# Fitting a nanobody to the ARID domain of ARID5B

How does a protein grip a surface where greasy side chains, exposed backbone and positive charges lie side by side? Hydrophobic groups favor burial, while polar groups give up their water only at a price. This is the problem posed by our site on the ARID domain of human AT-rich interactive domain-containing protein 5B (ARID5B). All structures and changes in binding here come from computation, with nothing measured.

Target: RADEQAFLVALYKYMKERKTPIERIPYLGFKQINLWTMFQAAQKLGGYETITARRQWKHIYDELGGNPGSTSAATCTRRHYERLILPYERFIK

Starting nanobody: QLQLVESGGGLVQAGGSMRLSCAASRNIIDFEMGWHRQAPGKQRELVAKIRGGVTNYADSVKGRFTISRDNTKNTVYLQMNSLKVEDTAVYYCAASDQERGLLYWGQGTQVTVSS

Numbering runs sequentially along each chain, without an antibody scheme. The binder's CDR3 loop lies along the target loop from R24 to F30 and reaches neighboring helices, while CDR1, CDR2 and framework residues also meet target F30. Each mutant is made from, and compared with, the best design so far, called the template.

## 1. K49→M, S96→L, G101→N, L103→Y

In CDR2, binder K49 touches target F30 and N67. In CDR3, S96 hydrogen-bonds to the backbone of target G29, the G101 backbone bonds to target R24 and Y27, and L103 rests against target Y27 and F30. What happens when all four change?

Prediction: The mutant is expected to be a far weaker binder, and the template stays. No reliable pose emerges, so contacts cannot explain the loss.

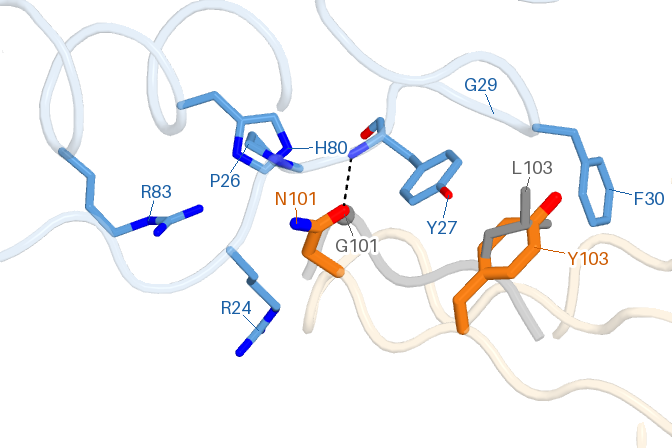
Binder edits G101→N and L103→Y near target R24, Y27 and F30, with old side chains gray, new ones orange and target residues blue. Dashes in these pictures mark polar contacts in a single prediction; the text goes by what most predictions agree on, which may be fewer bonds.

## 2. A94→I, Q98→L

Both edits lie in CDR3. A94 touches target F30, while Q98 sits against target L28, Y61 and C76 and hydrogen-bonds to G29, Y61, S70 and H80. How does more hydrocarbon fare here?

Prediction: Predicted affinity is about unchanged, and the template is kept. I94 touches target F30, which binder H36 no longer does. L98 retains the packing and its backbone bond to target H80 but loses the side-chain bonds. Those bonds may barely repay the cost of shedding water, or the two edits may offset each other.

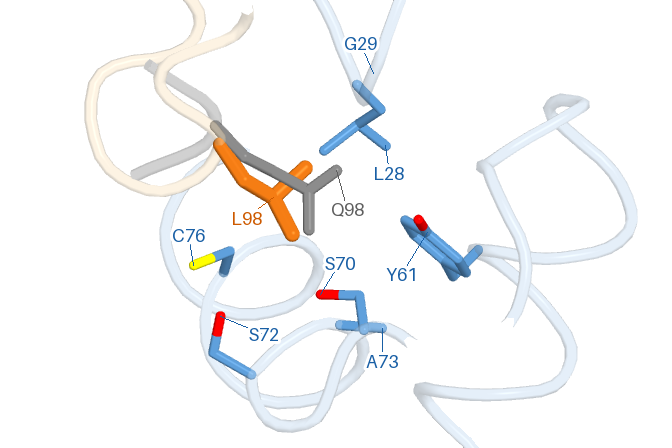
Binder edit Q98→L among target L28, Y61 and C76.

## 3. M33→V, K49→N, Q98→E

Binder M33, in CDR1, only grazes target F30. K49 contacts target F30 and bonds to N67, and Q98 lies between target L28 and Y61. What follows from removing a positive charge and adding a negative one?

Prediction: A large predicted gain makes this the new template. V33 remains peripheral, and N49 keeps target F30 but releases N67. E98 preserves glutamine's hydrogen bonds and packs against target G29 in place of C76. A less positive binder may suit this arginine-bearing site, though no single edit can take the credit.

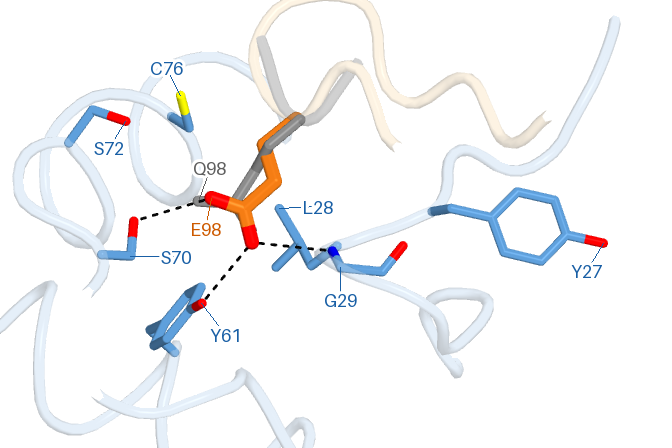
Binder edit Q98→E beside target G29, Y61 and S70.

## 4. E32→D, S96→F, R100→Q, L102→Q

In CDR1, E32 touches target F30 and bonds to N67. In CDR3, S96 bonds to the backbone of target G29, while the R100 backbone and L102 engage target R24. What do these replacements bring?

Prediction: Predicted affinity falls sharply, so the edits are dropped. D32 and Q100 keep their predecessors' hydrogen bonds, Q102 adds one to target R24, and F96 spreads over target Y27 through F30. Yet binder positions 96 and 98 both lose their bonds to target G29. The ring may be covering backbone that needs a polar partner.

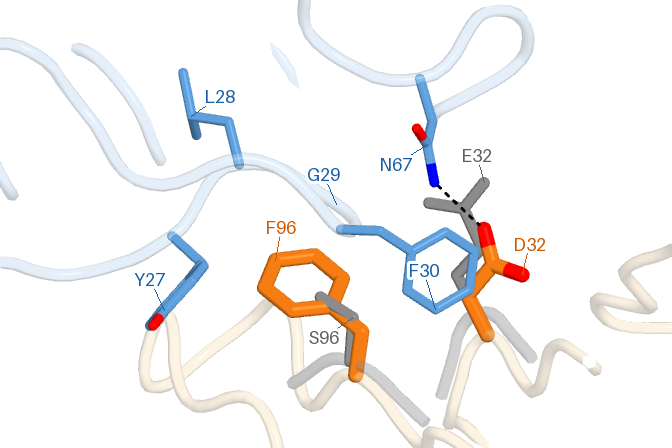
Binder edits S96→F and E32→D with target Y27, G29, F30 and N67.

## 5. A95→W, E98→V, L103→Y

Within CDR3, A95 scarcely reaches target F30, E98 bonds to target G29, Y61, S70 and H80, and L103 leans on target Y27 and F30. Where do two aromatic residues and a valine take us?

Prediction: This mutant is predicted to bind far more weakly, and the template stands. Its placement is too uncertain to show which edit is responsible.

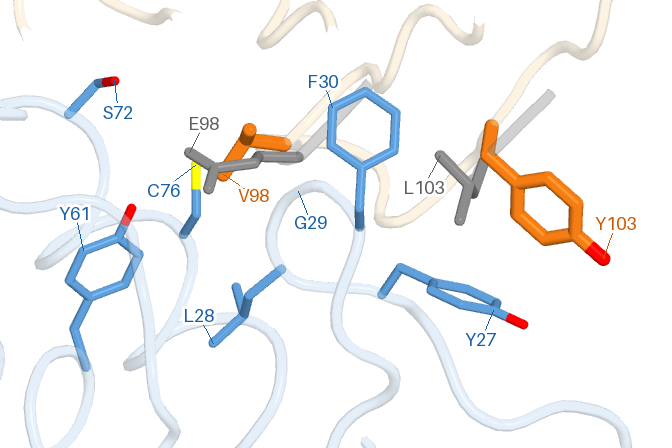
Binder edits E98→V and L103→Y near target Y27, F30 and Y61.

## 6. E32→L, R100→N

Binder E32 lies against target F30 and hydrogen-bonds to N67, while R100 bonds to target R24 through its own backbone. What if both lose their charge?

Prediction: The mutant is predicted to bind slightly better and becomes the template. L32 gives up the hydrogen bond but packs against target G29, F30 and N67, and N100 keeps the backbone bond. Either the added packing or reduced repulsion near target R24 could account for the small difference.

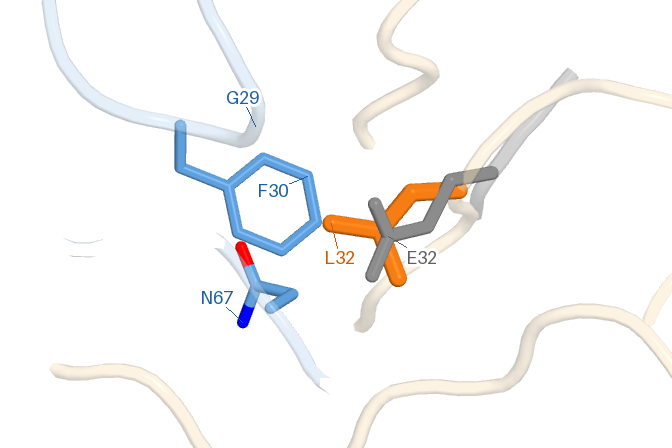
Binder edit E32→L beside target G29, F30 and N67.

## 7. N49→K, E98→H

Binder N49 touches target F30. E98 packs against target L28, G29 and Y61 and bonds to G29, Y61 and H80. How does the original lysine do alongside a histidine?

Prediction: The result is a large predicted loss, leaving the template in place. K49 regains its bond to target N67. H98 touches target Y61 and C76 and bonds to S70, but glutamate's bonds are gone, as is one from binder R51 to target Y61. Perhaps this face of the binder is now too positive.

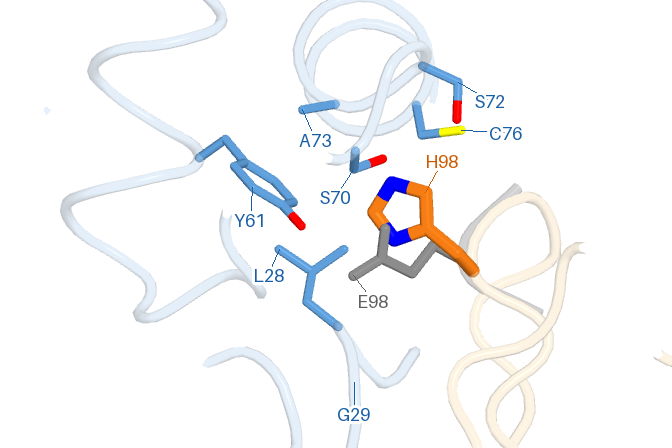
Binder edit E98→H among target Y61, S70 and C76.

## 8. L32→E, N49→K, E98→H

The same two edits now come with a third at binder L32, which covers target G29, F30 and N67. With glutamate there, how does the mutant compare with the template?

Prediction: It is predicted to bind far worse and is set aside. E32 bonds to target N67, K49 touches target F30 and N67, and H98 bonds to target G29 and H80. Binder R51 again loses target Y61, suggesting that this arginine is poorly accommodated alongside K49 and H98.

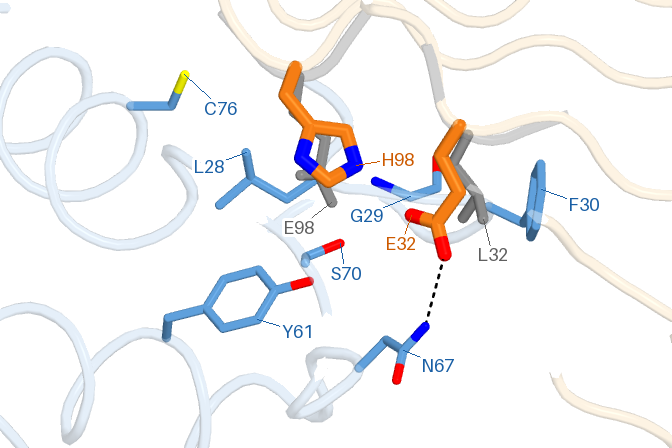
Binder edits E98→H and L32→E with target G29, F30, Y61 and N67.

## 9. V54→T, N100→T, L102→D

In CDR2, V54 rests on target G69. In CDR3, the N100 backbone bonds to target R24, and L102 lies against that same arginine. What comes of offering two hydroxyls and a carboxylate?

Prediction: A much weaker binder is expected, so the template is unchanged. There is no dependable pose to interpret, and we cannot assume that the aspartate pairs with the arginine.

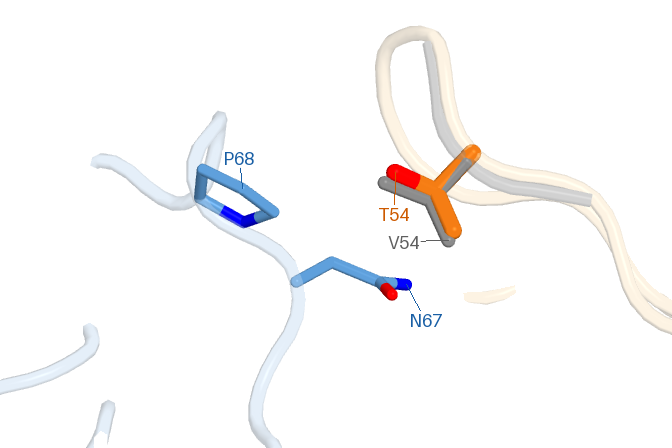
Binder edit V54→T near target N67 and P68, with the template superimposed on the mutant.

## 10. R51→H, E98→W, E99→Q, L103→W

R51, in CDR2, touches target S70 and, like binder E98, bonds to target Y61. E99 forms a salt bridge with target R79, and L103 meets target Y27 and F30. What is the effect of more rings and fewer charges?

Prediction: Predicted affinity falls steeply, and none of these edits is kept. The modelled binder sits differently, with H51 against target Y88, F91 and I92, and W98 against target Y14, E17, R18 and F91. Q99 only brushes target E17, and W103 has no steady partner. The original fit probably cannot accommodate this combination.

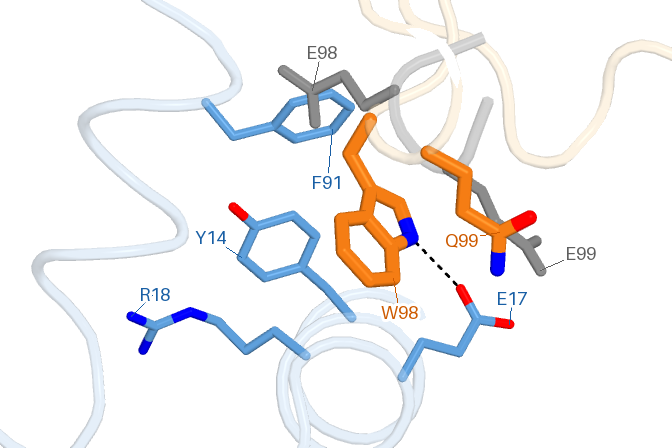
Binder edits E98→W and E99→Q near target Y14, E17, R18 and F91, with the template superimposed on the mutant.

## 11. L32→E, N49→K, R51→I, E98→H

Take the edits of mutant 8, at binder positions facing target F30 and Y61, and also replace R51, which bonds to target Y61 and touches S70. Which way does this combination go?

Prediction: It is predicted to bind more tightly and becomes the template. I51 packs against target N67, G69 and S70. E32 bonds to target N67, K49 touches target F30, and H98 fits against target L28, Y61 and C76 while bonding to G29 and H80.

Only R51→I separates this mutant from mutant 8, so in this background it turns a large predicted loss into a gain. A compact, uncharged side chain probably fits the target loop better than an arginine deprived of its usual partner.

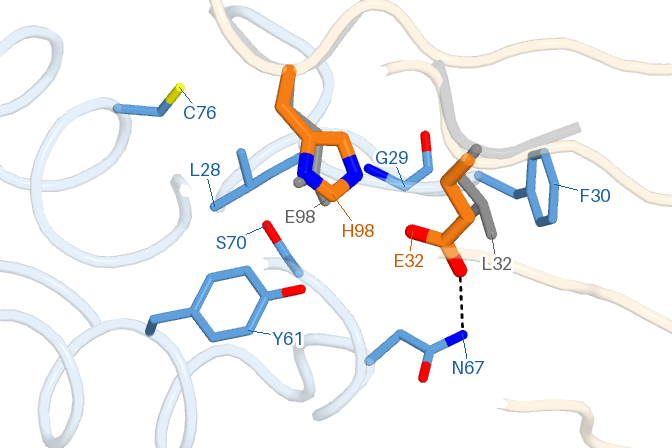
Binder edits E98→H and L32→E with target L28, F30, Y61, N67 and C76.

## 12. S96→D, G101→D, L103→I

Back in CDR3, S96 bonds to target G29, the G101 backbone bonds to target R24 and Y27, and L103 contacts target Y27 and F30. How do two aspartates and a leucine isomer fare?

Prediction: The predicted loss is large, and the template holds. I103 keeps leucine's contacts, and D101 forms salt bridges with target R24 and R83. However, its backbone bond to target Y27 disappears, D96 makes no bond to target G29, and binder L46 and H98 lose some packing. The new ion pairs apparently cannot compensate for a disturbed fit along the loop.

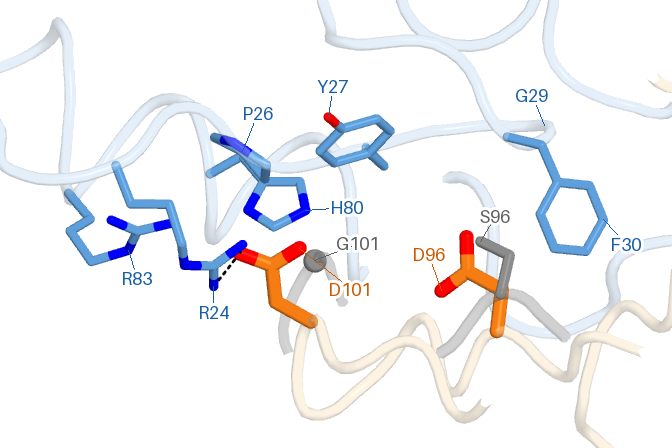
Binder edits G101→D and S96→D near target R24, Y27, G29 and R83.

## 13. D97→F, H98→I, G101→L

Binder D97 hardly meets target Y27, H98 sits among target L28, Y61 and C76, and G101 pairs with the backbone of target Y27. What does a greasier CDR3 do?

Prediction: This version is predicted to bind much more weakly and is not carried forward. Without a trustworthy pose, the cause remains open.

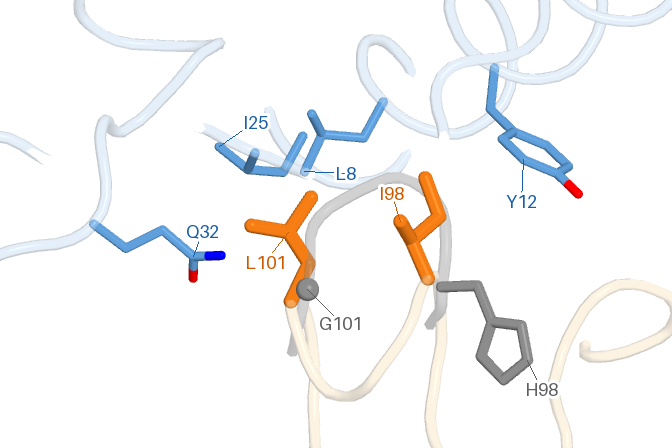
Binder edits H98→I and G101→L with target L8, Y12, I25 and Q32, the template overlaid on the mutant.

## 14. G34→Y, I51→H, G52→T, G101→L

G34 in CDR1 skims target F30, and G52 in CDR2 skims target G69. I51 lies along target N67, G69 and S70, while G101 bonds to target R24 and Y27. What happens when the glycines acquire side chains and isoleucine becomes histidine?

Prediction: Far worse binding is predicted, and the template remains. No convincing pose supplies an explanation, although glycine allows tight spacing and backbone angles that other residues may not.

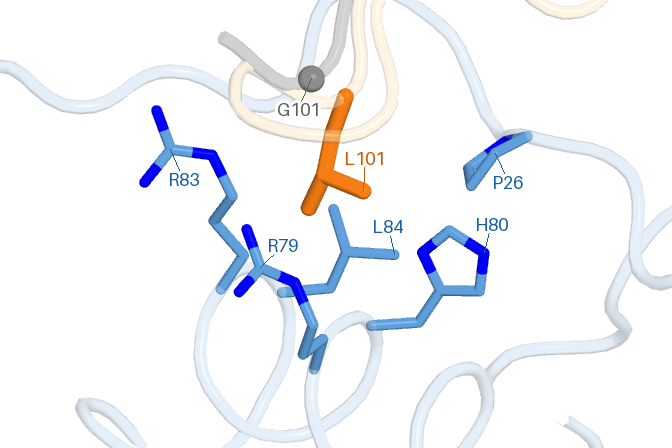
Binder edit G101→L near target P26, R79, H80 and R83, the template overlaid on the mutant.

## What does this target want?

The best design is mutant 11, predicted to bind far more tightly than the starting nanobody. It carries M33→V, R51→I, Q98→H and R100→N.

Final nanobody: QLQLVESGGGLVQAGGSMRLSCAASRNIIDFEVGWHRQAPGKQRELVAKIIGGVTNYADSVKGRFTISRDNTKNTVYLQMNSLKVEDTAVYYCAASDHENGLLYWGQGTQVTVSS

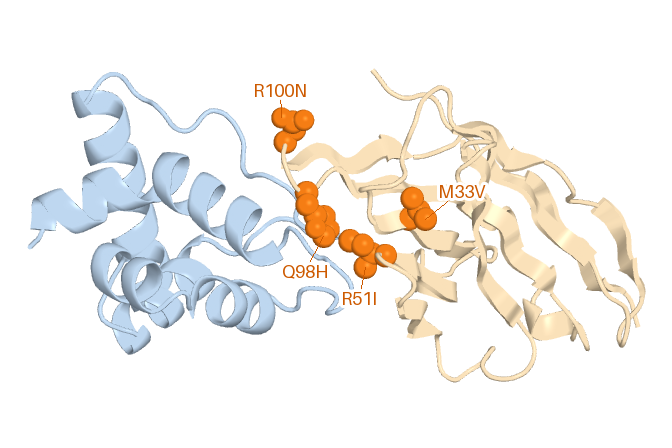
The final complex, with the target pale blue, the binder pale orange and side chains that differ from the start as orange spheres.

The predictions favor a binder that surrounds target F30, here with E32, H36, L46, K49, A94 and L103, and satisfies the nearby backbone through a small polar S96 and a glycine at 101. Every mutant that alters S96, G101 or L103 is predicted to bind far worse, though always with other edits present. Binder E99 supplies an acid for target R79, while L102 and the backbone at 100 meet target R24.

At binder position 98, the favored designs combine packing with hydrogen bonding, and the choice depends on context: glutamate with N49 and R51, or histidine with K49 and a hydrophobic I51. The predictions argue against combining K49 and H98 with R51, against loading CDR3 with bulky rings, and against trading bonds to the target's backbone for extra packing or salt bridges.